Mutations in a nanobody designed against a grass carp ribonuclease inhibitor-like protein

The target was ribonuclease inhibitor-like isoform X1 from Ctenopharyngodon idella, possibly a single domain of it.

Target sequence: MRLEWCSLTGQCCEIVASVLQSSNSRLIELDMSYNNIWDSGVKLLSDGLMSPNCQLEILRLSGCKVANEGCIYLASALRSNPSHLRELELTCNLLGESGVKMFSDLLNDPNCSLNKLEYVEK

Starting nanobody, numbered sequentially along the chain: QVQLQESGGGLVQAGGSLRLSCAASGSISSDYYMGWYRQAPGKQREFVAISTGEDTAYAGSVKGRFTISRDNAKNTVYLQMNSLEPEDTAVYYCNVSNPYDEYWGQGTQVTVSA

In silico complex, binder last:
Amino acid sequence: MRLEWCSLTGQCCEIVASVLQSSNSRLIELDMSYNNIWDSGVKLLSDGLMSPNCQLEILRLSGCKVANEGCIYLASALRSNPSHLRELELTCNLLGESGVKMFSDLLNDPNCSLNKLEYVEK
Amino acid sequence: QVQLQESGGGLVQAGGSLRLSCAASGSISSDYYMGWYRQAPGKQREFVAISTGEDTAYAGSVKGRFTISRDNAKNTVYLQMNSLEPEDTAVYYCNVSNPYDEYWGQGTQVTVSA
């Protein structure tokens, strides 16, 4: 599902999270890049990622105004439900040093399926 | 209500420099992010740089060449563009936002000739 540059707000993240939680969910790839998601929207998306029904493998949130608290929400969700997400893109956000470390720790966790992480602008 | 006015665009040869300015009228609280986006003809609008006042982020294509800065006393954000390339040719838009509100400028044309 490609939703980049759609003028989506944090409220739309609640709807997207409900799609991820649906027992009929078949969503494998979600690109919400360049929407005003903020950390509050990331919190809502993280609720969807924690659902046992979530099958998402690829999440792109480039340029979504994600900062340190949003990283905490995402990392916590991936630790709680580590089996599906393989690729996470967070370039062009405001990740602090602690945010970067949390995701680096997940990449090294053998119980976590995450194996591709992009957060450096290049 | 916030209104944005960009200035500083123009025509420049490759390797040259330009400085864009964006002044915001009205009251701007400290929770606003100020930033720059651009759109080339036939392409999707893309992120360039953003400043929270304390922190900054850049698109990979401009990192090291462009510098965003703010003057909070003047409610103004700047984009210093060095080592310009023809691929930087676009309309550059100022953006001011928080979780509740977003404002865009009208855009300023930057044209980089070979």
């Amino acid at each position: 599902m490609r939703l980049e540059w759609c003028s989506l707000t944090g409220q739309c993240c609640e709807i997207v999270a409900s799609v991820l939680q649906s027992s009929n969910s078949r969503l494998i790839e979600l690109d919400m890049s360049y929407n005003n998601i903020w950390d509050s929207g990331v919190k809502l998306l993280s609720d969807g990622l924690m659902s046992p029904n979530c099958q998402l493998e690829i999440l792109r949130l480039s340029g979504c105004k994600v900062a340190n608290e949003g990283c905490i929400y995402l990392a916590s969700a991936l630790r709680s439900n580590p089996s599906h997400l393989r690729e996470l893109e967070l370039t062009c956000n405001l990740l602090g040093e602690s945010g970067v470390k949390m995701f680096s720790d997940l990449l090294n966790d053998p119980n976590c399926s995450l194996n591709k992480l992009e957060y450096v602008e290049k | 209500q916030v209104q944005l006015q960009e200035s500083g665009g123009g025509l420049v040869q490759a390797g040259g420099s330009l400085r864009l300015s964006c002044a915001a009228s009205g009251s701007i609280s400290s929770d606003y992010y100020m930033g720059w986006y651009r759109q080339a003809p036939g392409k999707q609008r893309e992120f360039v740089a953003i400043s929270t006042g304390e922190d900054t982020a850049y698109a990979g294509s401009v990192k090291g060449r462009f510098t965003i800065s703010r003057d909070n006393a003047k409610n103004t954000v700047y984009l210093q563009m060095n080592s310009l390339e023809p691929e930087d040719t676009a309309v550059y838009y100022c953006n001011v936002s928080n979780p509740y509100d977003e404002y865009w400028g009208q855009g300023t044309q930057v044209t980089v000739s070979a």

All structures and outcomes described here were computed predictions, and none was measured in a laboratory.

The mutant carrying Y33N, Y58R and N98Y, compared with the starting design, was predicted to have greatly reduced affinity. Y33, in CDR1, had packed against target W38, K65 and L94, whereas Y58 and N98 had only grazed the target. The mutant could not be placed reliably. Loss of the ring at 33 was a plausible cause, but the three mutations could not be separated.

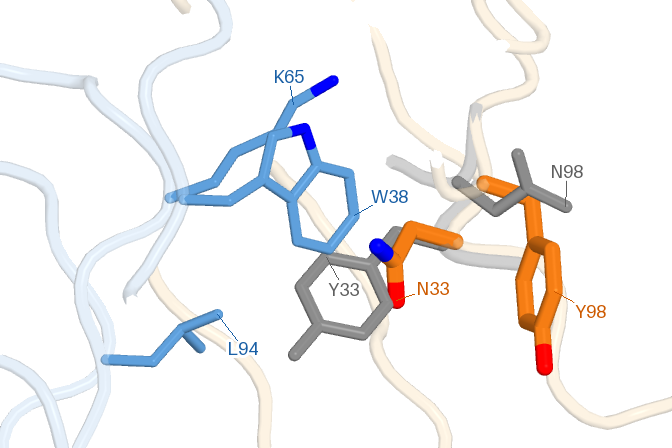
Y33N and N98Y overlaid on the earlier pose near target W38, K65 and L94, with old side chains gray, new ones orange and target residues blue. These views use one predicted model apiece and draw its polar contacts as dashes; the description keeps to bonds found in a majority of the models.

With S97W engineered into CDR3, the nanobody was expected to be a much looser partner. The serine had hydrogen-bonded to target K65, and no dependable pose emerged with tryptophan, which lacks the hydroxyl and was probably too large for the site.

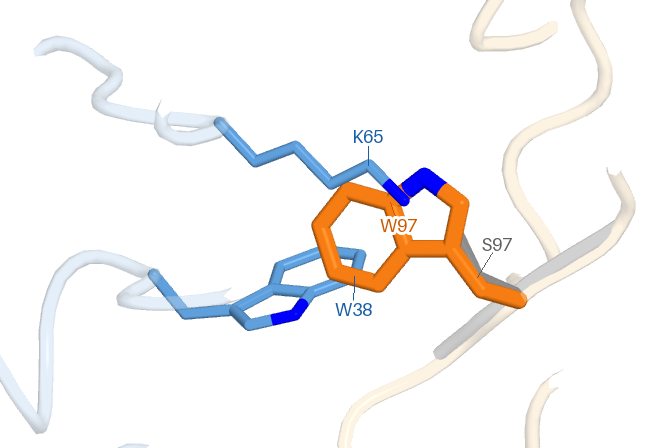
S97W overlaid on the earlier pose near target W38 and K65.

Under E102D, predicted binding was better, and this mutant became the best design so far. The CDR3 glutamate had hydrogen-bonded to target N36. The aspartate instead packed against N36 and formed a salt bridge with target K65, which also gained a hydrogen bond from nanobody N95. The shorter side chain apparently placed its charge more suitably for the lysine.

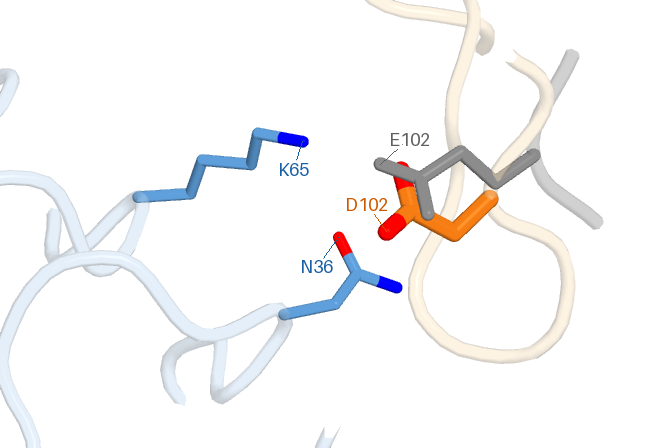
E102D with target N36 and K65.

The D101F mutant fell far short of the best design so far in predicted binding. This CDR3 aspartate had made only marginal contact with target N36, yet its replacement left the binding mode uncertain. The contacts did not explain so large an effect.

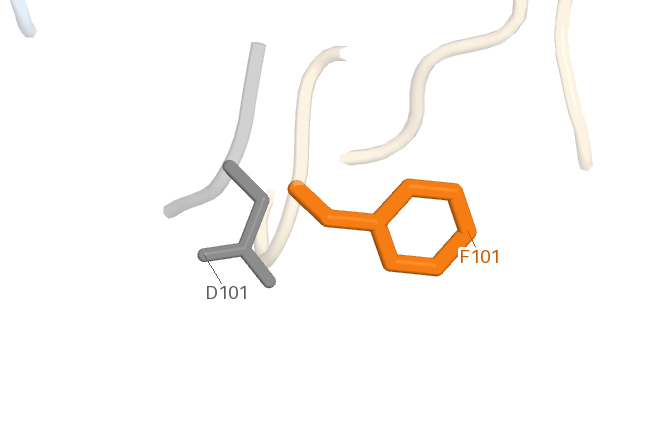
D101F, with no target residue close enough to be drawn.

Together, D31N, A57L and Y100G were predicted to enhance affinity, and all three were carried forward. In CDR2, A57 had only brushed target N93 and L94, whereas the longer leucine packed against both and against target C92 and E121. N31, in CDR1, newly grazed target W38, while position 100, in CDR3, made no stable contact before or after. The nanobody gained a backbone hydrogen bond from D101 to target N36, but lost the packing of Y33 on target L94 and the D102 salt bridge. Leucine was the likeliest contributor, although this mutant did not isolate it.

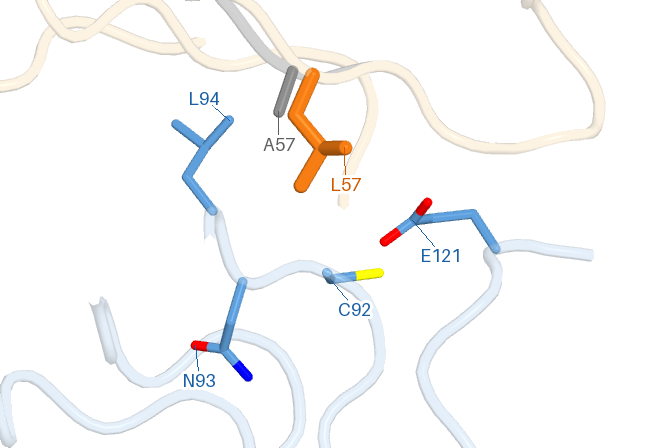
A57L with target C92, N93, L94 and E121.

Introducing D102R was expected to give the target a far looser partner. The aspartate had packed against target N36, and the arginine mutant had no trustworthy pose. A long, positive side chain near target K65 would plausibly bring both crowding and repulsion.

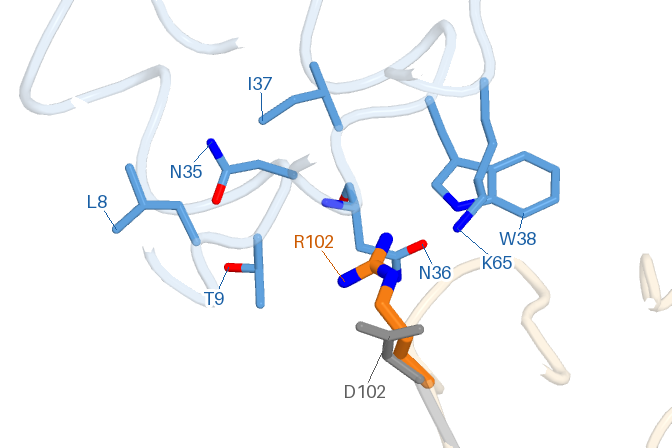
D102R overlaid on the earlier pose near target residues including N36, W38 and K65.

With L57T, modelled binding was much worse. Threonine still packed against target C92 and N93 and hydrogen-bonded to the N93 backbone, but lost leucine's contacts with L94 and E121. Nanobody Y33 regained target L94, and D102 gained a hydrogen bond to target N36. However, the backbone hydrogen bonds from nanobody N98 to target N36 and W38, and from D101 to N36, disappeared. The new polar contacts seemingly could not replace leucine's reach.

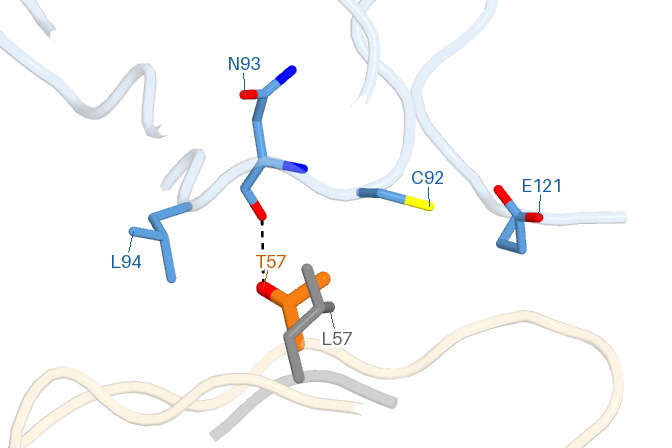
L57T with target C92, N93, L94 and E121.

The S97V mutant substantially underperformed the best design so far in the predictions. Valine could not make serine's hydrogen bond to target K65, and no reliable complex was obtained. Since valine is far smaller than tryptophan, the missing hydroxyl offered a better shared explanation than bulk alone.

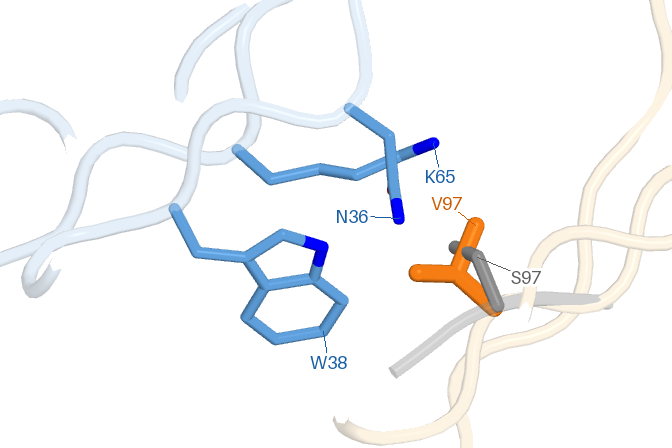
S97V overlaid on the earlier pose near target N36, W38 and K65.

The combination of L57Y, S97Q and D102N was predicted to reduce affinity sharply. It altered three contacts at once: the leucine packing around target C92, the serine bond to target K65 and the aspartate against target N36. The pose became uncertain, and no single mutation could be blamed from this result.

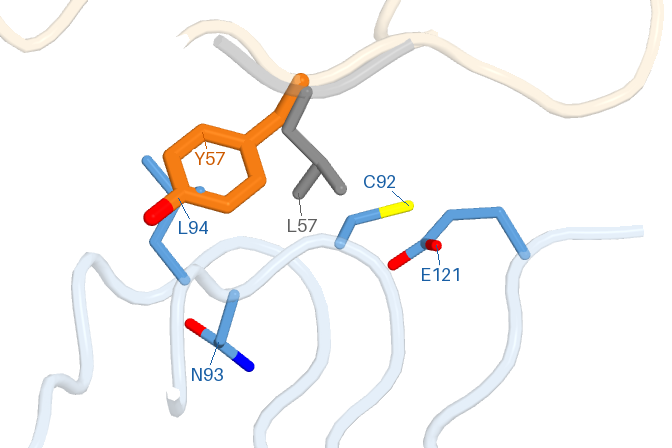
L57Y overlaid on the earlier pose near target C92, N93, L94 and E121.

Engineered with Y33F, I50D and T56W, the nanobody was modelled as a much weaker partner. F33 kept tyrosine's packing on target W38 and K65 and added L94. In CDR2, I50 had lightly touched target K65 and L94, whereas D50 formed a salt bridge with K65. Position 56 exchanged a slight contact with target L94 for one with K122. The pose shifted, separating nanobody L57 from target N93 and breaking the hydrogen bonds from S97 to target K65 and from the N98 backbone to target N36. A new salt bridge was therefore no guarantee of improvement.

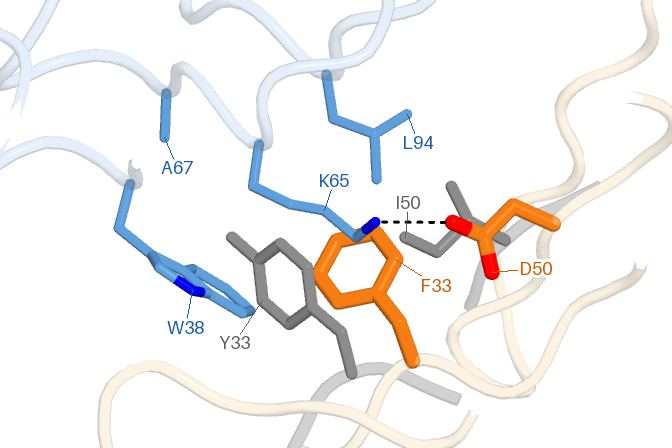
Y33F and I50D with target W38, K65, A67 and L94.

Under L57F, D101N and D102S, computed binding was far worse. The mutant replaced the well-packed leucine with a rigid ring and removed two negative charges from CDR3, at residues that had contacted target N36. It could not be positioned with confidence, and either kind of change might have been responsible.

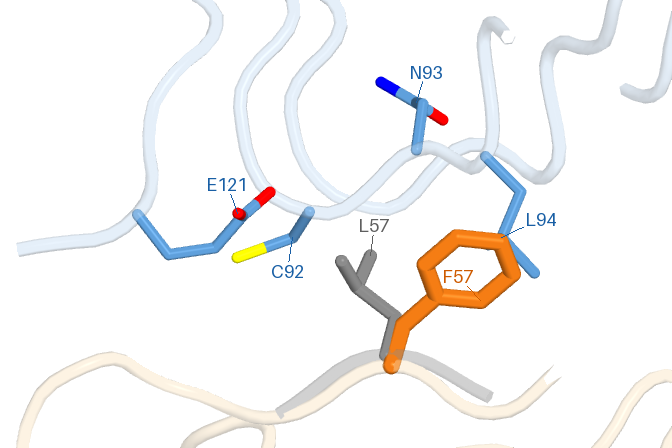
L57F overlaid on the earlier pose near target C92, N93, L94 and E121.

Alone, D102N ranked far below the best design so far in predicted affinity. The aspartate had packed against target N36, but its neutral counterpart of similar size gave no settled pose. Together with D102R, this suggested that negative charge mattered here even without a direct salt bridge to target K65. This mutation might also have sufficed to undermine the earlier triple mutant containing it.

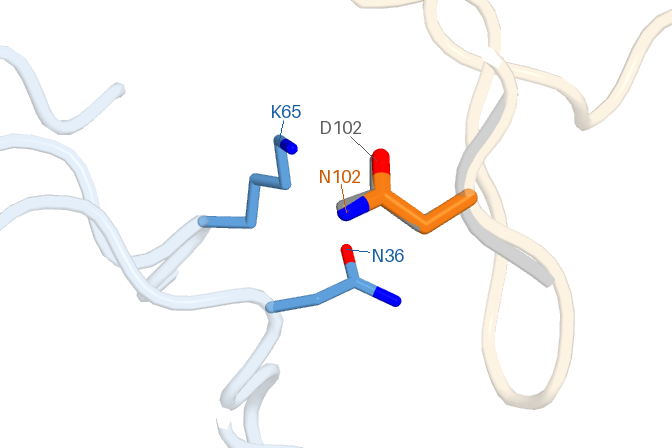
D102N overlaid on the earlier pose near target N36 and K65.

P99Y, compared with the best design so far, was predicted to lower affinity greatly. The CDR3 proline had packed against target W38, and the tyrosine mutant lacked a credible pose. Proline restrains the backbone and sits well on aromatic rings, so both loop shape and packing may have suffered.

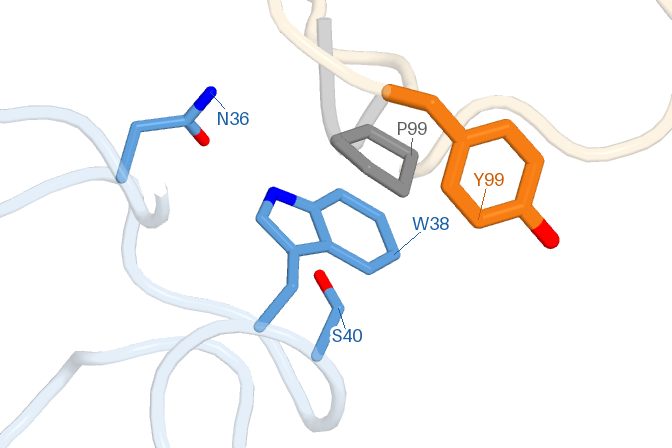
P99Y overlaid on the earlier pose near target N36, W38 and S40.

With Y33N introduced by itself, the target was expected to find the nanobody a far looser partner. Tyrosine had packed against target W38 and K65. The mutant adopted a different pose, in which asparagine hydrogen-bonded to the backbone of target E4 and W5 and packed against C6. The ring thus appeared to anchor the original orientation, consistent with the first mutant.

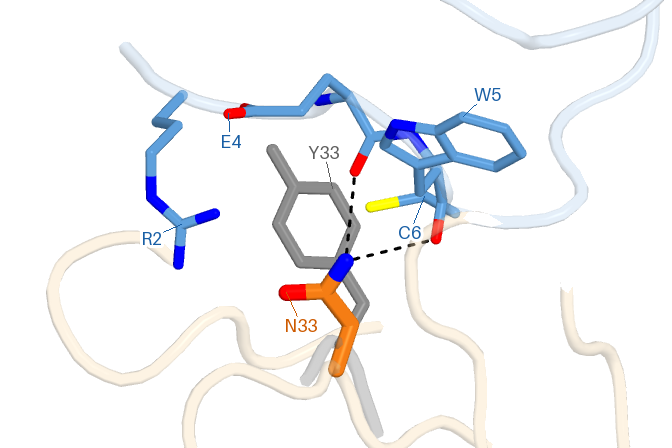
Y33N with the old nanobody overlaid on the new pose, near target R2, E4, W5 and C6.

Under N95E, binding was predicted to improve, and the mutation was retained. At the base of CDR3, a hydrogen bond to target K65 became a salt bridge, although framework R45 lost a backbone hydrogen bond to target W5. Glutamate probably helped by giving the lysine a charged partner, which it had lacked since the D102 bridge was lost.

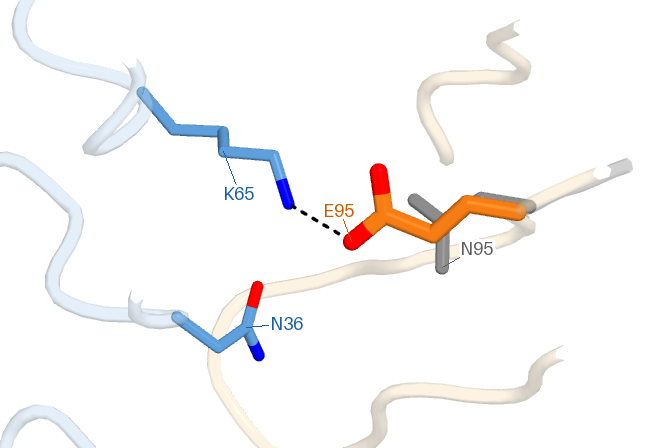
N95E with target N36 and K65.

The reversion L57A greatly underperformed the best design so far in modelled binding. Leucine's packing against target C92, N93, L94 and E121 shrank to faint contact with N93 and L94. Nanobody Y33, I50 and T52 gained packing on L94, but Y37 lost target Y34, and N98 lost its backbone bonds to target N36 and W38. This isolated leucine's value and, like L57T, suggested that it helped keep CDR3 seated.

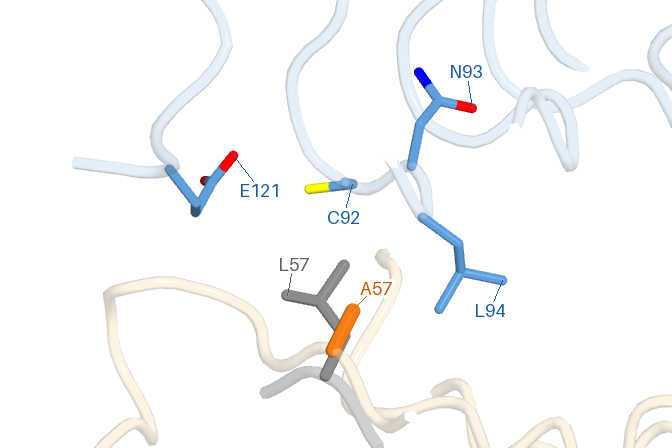
L57A with target C92, N93, L94 and E121.

The best design overall carried D31N, A57L, N95E, Y100G and E102D. It was predicted to bind far better than the starting nanobody, with a confidently modelled interface.

Final sequence: QVQLQESGGGLVQAGGSLRLSCAASGSISSNYYMGWYRQAPGKQREFVAISTGEDTLYAGSVKGRFTISRDNAKNTVYLQMNSLEPEDTAVYYCEVSNPGDDYWGQGTQVTVSA

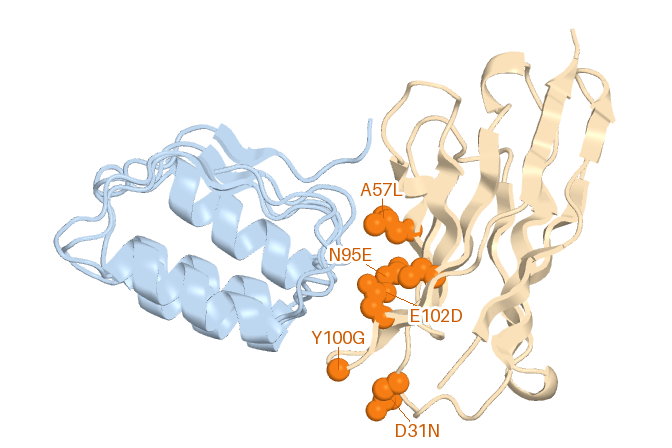
The final complex, with the target pale blue, the nanobody pale orange and side chains that differ from the start as orange spheres.

The predictions favored a binder that surrounded target K65 with an acidic residue at 95, a small hydroxyl at 97 and an aromatic ring at 33. That ring and proline 99 packed against target W38, while aspartate 102 and the backbones of 98 and 101 engaged target N36. Leucine at 57 covered target C92, N93, L94 and E121. Framework Y37, Q44, R45, F47 and W104 completed the interface around target W5, Y34 and C92, although these positions were never varied. The predictions disfavored shortening 57, removing the ring at 33, replacing serine 97, placing aromatic residues at 99 or 101, and neutralizing or reversing the charge at 102. New polar contacts did not pay when they came with a displaced pose or the loss of the CDR3 backbone hydrogen bonds.